# An antibody Fv against a Micromonosporaceae polyketide cyclase

The starting design is an antibody Fv that sits across several strands and adjoining loops of its target, a polyketide cyclase from Micromonosporaceae. All structures and binding changes described here are a computational model's predictions, not laboratory observations.

Target sequence: MTTVDVTVLIDRPIEEVYGFVTDLRNEPKWWLGVSRAERLAGDGGVGTRYTLEAKLLGLSVPTDIEVTEADPPHRLTIVAGGKMPYVCRYAFQPGAKGTELSVTAEIESKFPWRYLGPVLTLVMRHHLRRLNRILAN

Starting Fv: VH: EVQLQQSGPELVKPGASVKMSCKASGYTFTSSEINWVKQSHGKSLEWIGRIHPLIDRTFYNQKFKGKATLTVDKSSRTAHMELRSLTSADSALYFCVRLEFNPSGSYEYWGQGTTVTVSS VL: DILLTQSPAILSVSPGERVSFSCRASQSISDNLHWYQQRTNGSPRLVIKYAKTLESGIPSRFSGSGSGTDFTLSINSVESEDIADYYCQQPKSPYYTFGGGTKLEIK

The two are predicted to dock like this:
């Protein structure tokens, strides 16, 4: 298990941040590597299912996702399958000027690389900063 | 190739418990859930519950809460179901199954089933 | 709980006939309905997923239709290998259910 834990301040109200981030159909808007996202079932609560497609070296790599916990507007947990299964936990709290978003991911890899955690943390931080720019405008 | 290999038949007495196993191979065990399904002789299929091996998250059919307990052992790539307080109504064929519902693909694989016979 | 009611309990048809299986949900499940076939002494296998999508390796004589609460599995021209029990199943997470099944027989 490789753990990634990043916190960012988003300059928007908690309900808006929660609604945008936890609707995974928005992922292509703020994740550069996600080319398509589709909701297969559900309305955002427990049991909601998505398929995301990421581009890796020109290949489309689908990842199936299920929402396993939801407590709007404060928490969402998703579990993803595929070649590198992971759990991702989103936590939202009111902050001084907006929303404090904490994202914790636990990733299982067959071939763990010692720099995988640090690299994924930088990638997550980059995309969360991009998310703030998108939502603050 | 994907396989779900279930443990052998069980002959048990009323009131006892039984724990059966489902060993997975040919795929990443933590990438998808394992479901358990009951089939009584000549009767329909009943969904018992499911477990996601990555985080041990379980969901149970209300009818089987207190009757069935689902667990996983990641190191041996094995799912388990324990049935407690057995009665003759628990005599059935029990399947473990990998179910994934994706319009563009499917990862449906059934175990061969474990027969449980509760003798008086 | 979402209940699935299959009807009729038994379908008896001659080879080559068209047959239809009915499944009704107690509340709307959109297109979240799958159909399984189980031959005698076999494990169930997926035939139709998401109400209408034919599973790979299943003959084109099988088709599915419906949405919401009323769903139909059809076999255009029944063959002897189609003798089996047929089940609908709803996977509207997090809790799944199966229908009671319909047995297909040849007269």
């Amino acid at each position: 298990m490789t753990t990634v834990d990043v916190t960012v301040l988003i300059d928007r109200p908690i309900e808006e941040v929660y609604g945008f981030v936890t609707d995974l159909r928005n992922e292509p808007k703020w994740w550069l590597g996600v080319s398509r996202a589709e909701r297969l079932a559900g309305d955002g609560g427990v049991g909601t299912r998505y398929t995301l497609e990421a581009k890796l070296l020109g290949l489309s790599v689908p990842t199936d996702i299920e929402v396993t916990e939801a407590d709007p507007p404060h928490r969402l947990t998703i579990v993803a399958g595929g070649k590198m299964p992971y759990v991702c936990r989103y936590a939202f709290q009111p902050g001084a000027k907006g929303t404090e978003l904490s994202v914790t991911a636990e990733i299982e890899s067959k071939f763990p690389w010692r720099y995988l955690g640090p690299v994924l943390t930088l990638v997550m931080r980059h995309h969360l900063r991009r998310l703030n720019r998108i939502l603050a405008n | 190739e994907v396989q779900l290999q279930q443990s052998g038949p069980e002959l048990v007495k009323p009131g006892a418990s039984v724990k059966m196993s489902c060993k997975a191979s040919g795929y990443t065990f933590t990438s998808s859930e394992i479901n358990w399904v009951k089939q009584s002789h000549g009767k329909s299929l009943e969904w018992i519950g499911r477990i996601h091996p990555l985080i041990d998250r379980t969901f149970y059919n209300q009818k089987f809460k207190g009757k069935a307990t689902l667990t996983v052992d990641k190191s041996s790539r094995t799912a388990h179901m324990e049935l407690r307080s057995l009665t003759s109504a628990d005599s059935a064929l029990y399947f473990c199954v990998r179910l994934e519902f994706n319009p563009s693909g499917s990862y449906e694989y059934w175990g061969q089933g474990t027969t449980v016979t509760v003798s008086s | 709980d979402i209940l699935l009611t299959q009807s009729p309990a038994i379908l008896s048809v001659s080879p080559g006939e068209r047959v239809s299986f009915s499944c009704r949900a107690s509340q709307s499940i959109s297109d979240n309905l799958h159909w399984y076939q189980q031959r005698t002494n076999g494990s169930p296998r997926l035939v139709i997923k998401y109400a209408k999508t034919l599973e790979s390796g299943i003959p084109s004589r099988f088709s599915g239709s419906g949405s919401g609460t009323d769903f139909t599995l059809s076999i255009n021209s029944v063959e002897s290998e189609d003798i089996a029990d047929y089940y609908c199943q709803q996977p509207k997470s997090p809790y799944y259910t199966f229908g009671g099944g319909t047995k297909l027989e040849i007269k």

Binder residues are marked HC (heavy chain) or LC (light chain) and are numbered sequentially along each chain. Residues without a chain label belong to the target.

The heavy chain supplies most of the interface. In CDR-H1, HC Thr28 rests on Pro85, HC Ser31 lies against Gly81, and HC Thr30 hydrogen-bonds to Glu108. In CDR-H2, HC Leu54 covers Pro85, Tyr86 and Val87, HC Ile55 meets Thr68, Val79 and Val87, and HC Phe59 touches Val46. HC Glu33 and HC Arg50 form salt bridges with Arg49 and Glu66, respectively, although each also lies near a like charge. CDR-H3 reaches Asp64 and Leu40, while in CDR-L3, LC Pro94 sits on Val46 and Gly47, and LC Tyr96 hydrogen-bonds to Arg49.

Each mutant is built on, and compared with, the best design so far, called the reference.

## 1. HC Ser31→Asn

HC Ser31→Asn is predicted to diminish binding sharply. The serine of CDR-H1 lies against Gly81 in a target loop, whereas the mutant cannot be placed on the target with confidence. Glycine lets a partner come very close to the backbone, so even the modest extra bulk of an amide may be too much here.

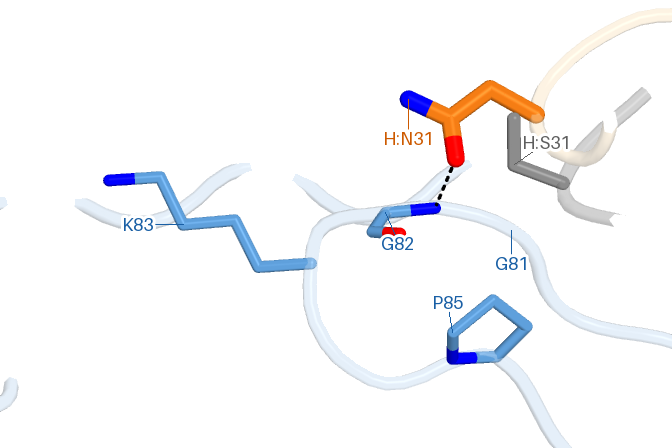
HC Ser31→Asn near target Gly81, Gly82 and Pro85, with the old side chain in gray, the new one in orange and target residues in blue. Dashes in these pictures mark polar contacts in a single prediction; the text goes by what most predictions agree on, which may be fewer bonds.

## 2. HC Ser31→Met

With HC Ser31→Met, the mutant scores far below the reference. No reliable docked structure emerges to show what replaces the Gly81 contact. Methionine is flexible and nonpolar, quite unlike asparagine, which suggests that the shared problem is size.

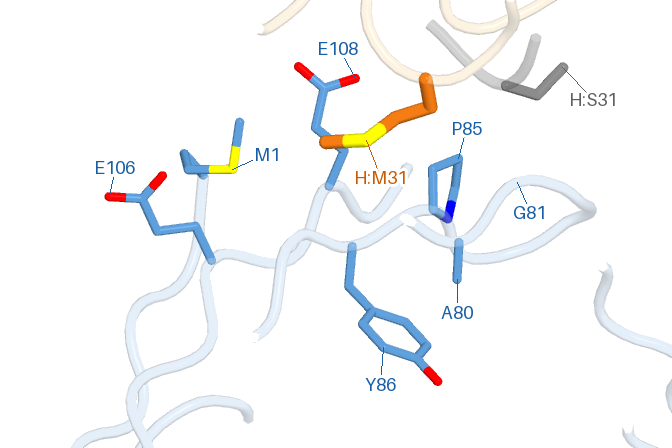
HC Ser31→Met beside target Gly81, Pro85, Tyr86 and Glu108.

## 3. HC Ser31→Arg

The HC Ser31→Arg mutant underperforms badly in silico. A long, positively charged side chain replaces the serine next to Gly81, and the binding mode again becomes uncertain. Neutral polar, hydrophobic and charged replacements all fare poorly, consistent with a site that has little spare room.

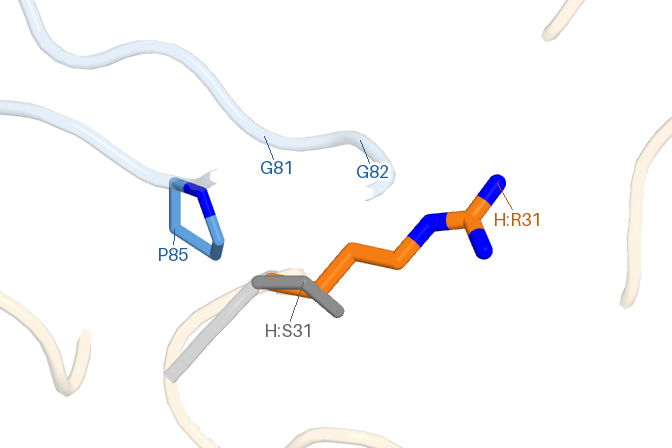
HC Ser31→Arg next to target Gly81, Gly82 and Pro85.

## 4. HC Ser31→Asn + HC Ser32→Ala

The pair HC Ser31→Asn + HC Ser32→Ala is expected to reduce affinity greatly. HC Ser32 has no lasting contact with the target, and removing its hydroxyl does not restore a dependable fit at Gly81. The asparagine is the likely cause, since it does comparable harm alone.

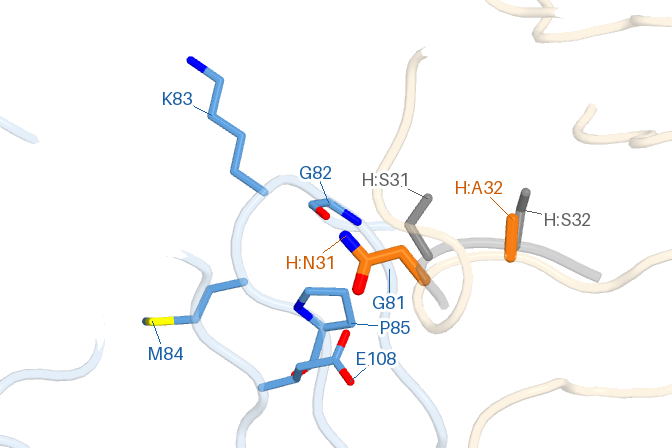
HC Ser31→Asn + HC Ser32→Ala, overlaid on the reference pose near target Gly81, Gly82, Pro85 and Glu108.

## 5. HC Arg50→Lys + HC Phe101→Tyr

Combining HC Arg50→Lys + HC Phe101→Tyr gives a mutant that scores well below the reference. The CDR-H2 arginine pairs with Glu66 close to Arg49, and the CDR-H3 phenylalanine only grazes Leu40. Lysine keeps the charge but lacks arginine's reach and forked hydrogen-bonding group, while tyrosine adds a hydroxyl that needs room and a partner. With no trustworthy pose for the mutant, neither change can be singled out. The starting design remains the reference.

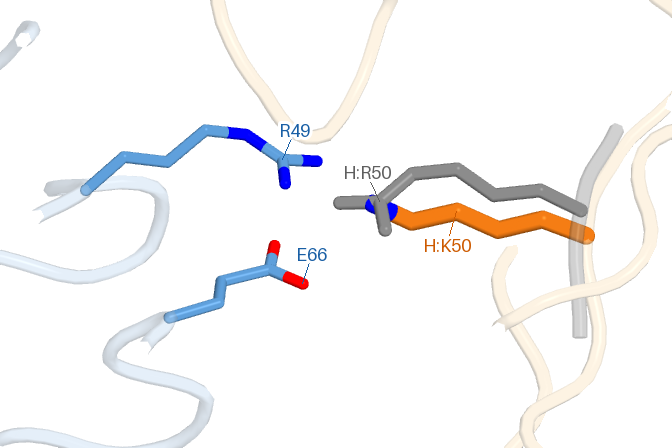
HC Arg50→Lys, overlaid on the reference pose beside target Arg49 and Glu66.

## 6. HC Ser32→Ala + LC Ser93→Asp

Together, HC Ser32→Ala + LC Ser93→Asp are predicted to boost binding. Neither position, in CDR-H1 or CDR-L3, touches the target consistently before or after. The new contact appears elsewhere, where HC Phe101 settles against Arg49. The changes may adjust the binder's loops, or the aspartate may attract Arg49 from a distance, but the contacts establish neither explanation and do not divide the credit. Both changes are carried into the new reference.

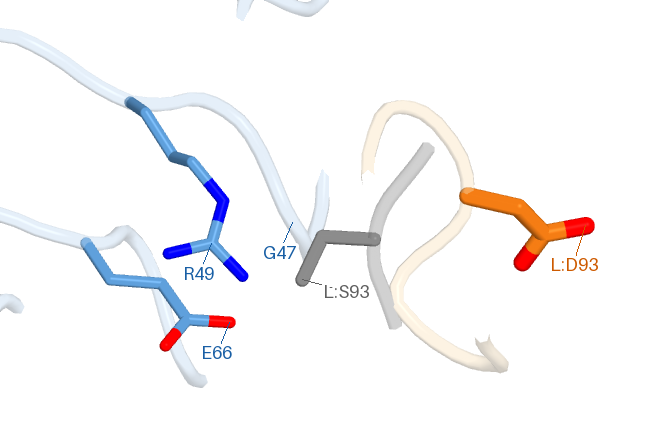
LC Ser93→Asp with target Gly47, Arg49 and Glu66.

## 7. HC Phe59→Asp + LC Asn32→Tyr

The double mutant HC Phe59→Asp + LC Asn32→Tyr underperforms by a wide margin in silico. In the reference, HC Phe59 lies on Val46, and LC Asn32 of CDR-L1 hydrogen-bonds to the backbone of Leu40. One change sets a charge against a hydrophobic side chain, and the other swaps a compact amide for a bulky ring. Either could account for the loss of a well-defined complex.

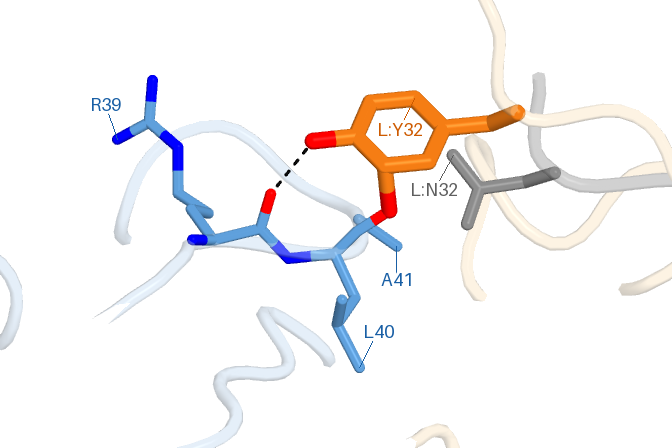
LC Asn32→Tyr near target Arg39, Leu40 and Ala41.

## 8. HC Asn102→Gly

HC Asn102→Gly is expected to enhance affinity. This CDR-H3 asparagine rests on Pro62 and hydrogen-bonds through its backbone to Asp64, while the glycine merely brushes Leu40 and Asp64.

The gains come from other residues. HC Phe101 trades its packing against Arg49 for a hydrogen bond from its own backbone to that residue, and now lies on Val79. HC Ser31 gains a backbone-to-backbone hydrogen bond with Gly82, although HC Thr28 leaves Pro85 and HC His52 leaves Val79. Glycine's small size and conformational freedom probably let the loop seat its neighbours better. This mutant becomes the reference.

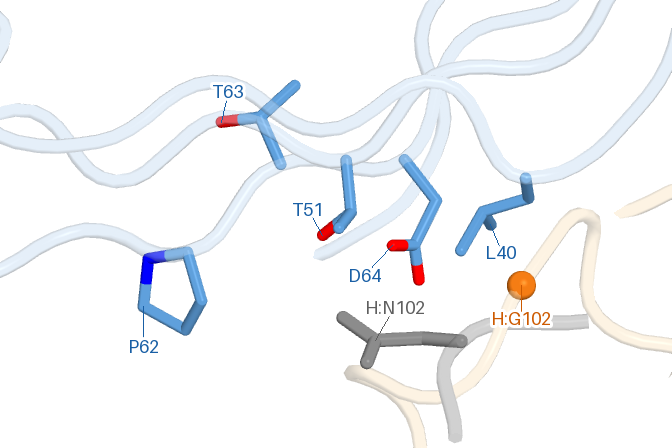
HC Asn102→Gly among target Leu40, Thr51, Pro62 and Asp64.

## 9. HC Leu54→Tyr

A steep drop in binding is predicted for HC Leu54→Tyr. The leucine spans Pro85, Tyr86 and Val87. Tyrosine keeps only Val87 of these, reaching instead to Arg89 and to Glu106, with which it forms a hydrogen bond. Meanwhile, HC Thr30 loses Glu108, the backbone bond between HC Ser31 and Gly82 breaks, and HC Glu100 comes near the like-charged Asp64. The ring appears to shift the binder, at a cost that its new contacts do not repay.

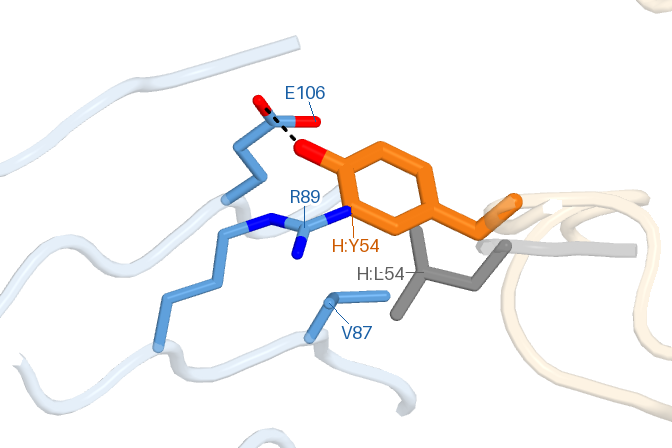
HC Leu54→Tyr by target Val87, Arg89 and Glu106, with the previous binder overlaid on the new pose.

## 10. HC Leu54→Trp

The HC Leu54→Trp mutant scores below the reference. Tryptophan retains the leucine's partners, adds Met1, Ile107 and Glu108, and hydrogen-bonds to Glu106. However, HC Thr30 no longer packs against Glu108, HC Ser31 shifts its packing from Gly82 to Pro85, and HC Ser104 loses a hydrogen bond to Thr51. Both aromatics thus seem to unsettle CDR-H1. Staying on Pro85 and Tyr86 may be why tryptophan costs less than tyrosine despite being larger.

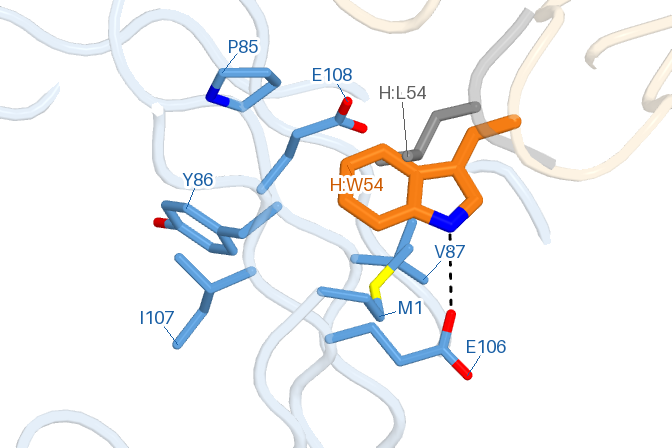
HC Leu54→Trp amid target Met1, Pro85, Tyr86, Val87, Glu106 and Glu108.

## 11. LC Asn32→Met + LC Tyr96→Asp

LC Asn32→Met + LC Tyr96→Asp is expected to reduce affinity severely. The original side chains hydrogen-bond to the Leu40 backbone and to Arg49, respectively, and the mutant has no convincing placement. Methionine cannot reproduce the amide's bond. Aspartate complements Arg49 in charge but may be too short to stand in for tyrosine. Their separate effects are unknown.

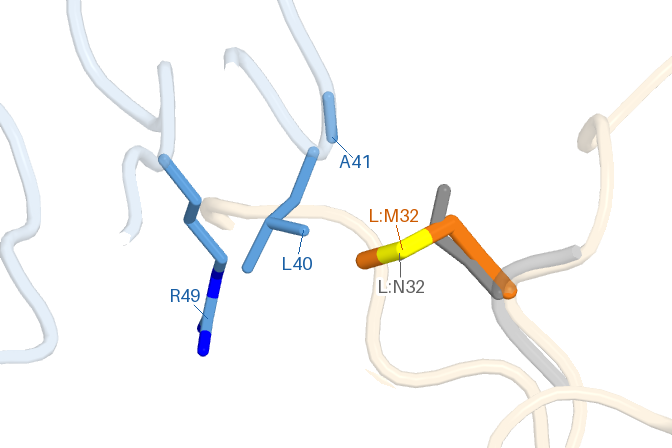
LC Asn32→Met, overlaid on the reference pose near target Leu40, Ala41 and Arg49.

## 12. HC Ser31→Asn

Made on the current reference, HC Ser31→Asn underperforms heavily in silico. The serine sits against Gly82, joined to it backbone to backbone. Asparagine spreads over Gly81, Gly82 and Pro85 and bonds to the Gly82 backbone through its side chain instead. HC Thr28 regains Pro85, but HC Ser104 loses its bond to Thr51. As with the earlier replacements, a larger residue seems to spoil the close approach to this loop, even though it touches more of it.

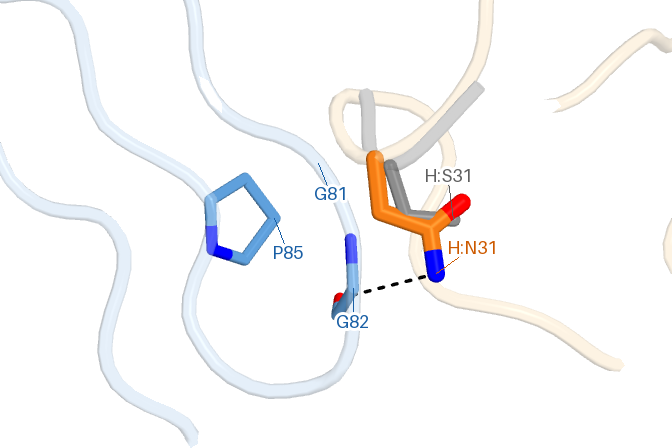
HC Ser31→Asn against target Gly81, Gly82 and Pro85.

## 13. LC Pro94→Val

The change LC Pro94→Val is predicted to diminish binding. In the reference, proline lies on Gly47, whereas valine contacts Val46, with no other differences evident. This small exchange does not readily explain the result, though proline's ring may help hold CDR-L3 in shape.

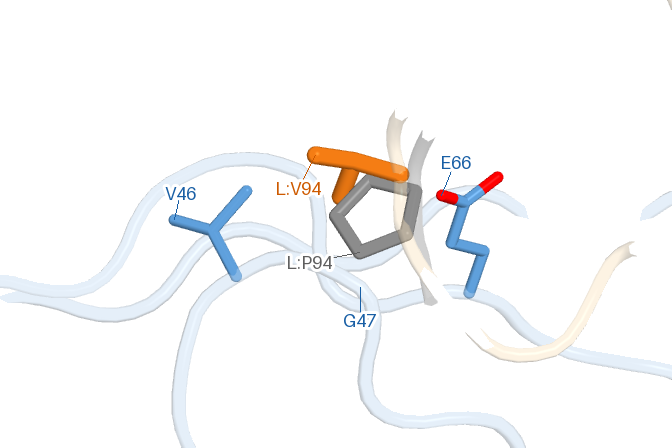
LC Pro94→Val beside target Val46, Gly47 and Glu66.

## 14. HC Ser104→Tyr

With HC Ser104→Tyr, the mutant scores far below the reference. This CDR-H3 serine rests on Pro62, hydrogen-bonds to Thr51 and Asp64, and also binds Asp64 through its backbone. Tyrosine lies against Thr51 and Pro62 but makes none of these bonds, presumably because its hydroxyl is too far from the main chain. HC Phe101 also loses Arg49 and Val79, the backbone bond from HC Ser31 to Gly82 disappears, and HC Glu100 approaches Asp64.

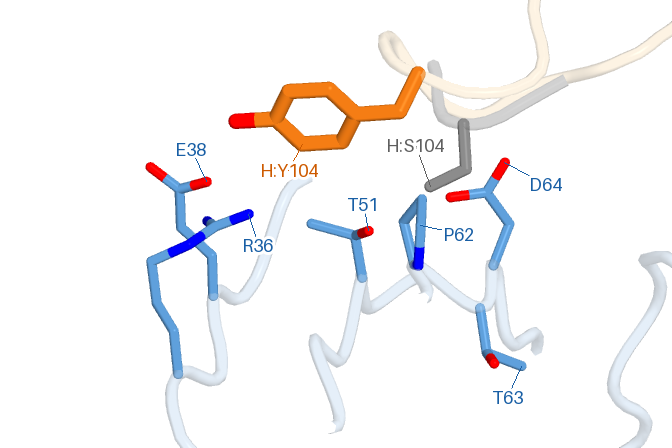
HC Ser104→Tyr near target Thr51, Pro62, Thr63 and Asp64.

## The resulting design

The best design is mutant 8, which carries HC Ser32→Ala + HC Asn102→Gly + LC Ser93→Asp. It far outperforms the starting Fv in silico, and its interface is modelled with confidence.

Final Fv: VH: EVQLQQSGPELVKPGASVKMSCKASGYTFTSAEINWVKQSHGKSLEWIGRIHPLIDRTFYNQKFKGKATLTVDKSSRTAHMELRSLTSADSALYFCVRLEFGPSGSYEYWGQGTTVTVSS VL: DILLTQSPAILSVSPGERVSFSCRASQSISDNLHWYQQRTNGSPRLVIKYAKTLESGIPSRFSGSGSGTDFTLSINSVESEDIADYYCQQPKDPYYTFGGGTKLEIK

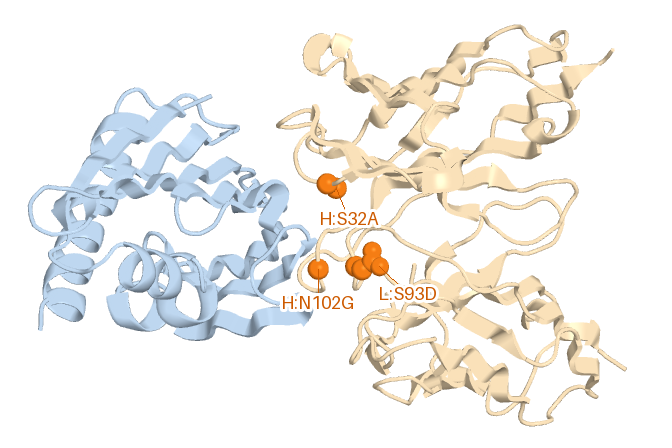
The final complex, with the target in pale blue, the binder in pale orange and the side chains that differ from the start as orange spheres.

## What the target asks of a binder

The predictions favor small residues where the binder comes close: serine at HC 31 against the Gly81–Gly82 loop, and serine at HC 104 to bond with Thr51 and Asp64. Glycine at HC 102 appears to let HC Phe101 lie across Asp64, Val79, Ala80 and Gly81. HC Ala32 and LC Asp93 are favored as a pair, for reasons that remain unclear.

The patch from Pro85 to Val87 suits aliphatic HC Leu54, with HC Ile55 alongside, and Gly47 suits LC Pro94. The final model also keeps HC Thr30 on Glu108, HC Arg50 on Glu66, HC Phe59 on Val46, LC Asn32 on the Leu40 backbone and LC Tyr96 on Arg49. The last four of these are changed only in paired mutants, so their individual importance is less certain.

The changes to avoid, according to the predictions, are bulk at HC 31 and HC 104, aromatic rings at HC 54, and more generally any added contact that displaces the hydrogen bonds already holding the loops on the target.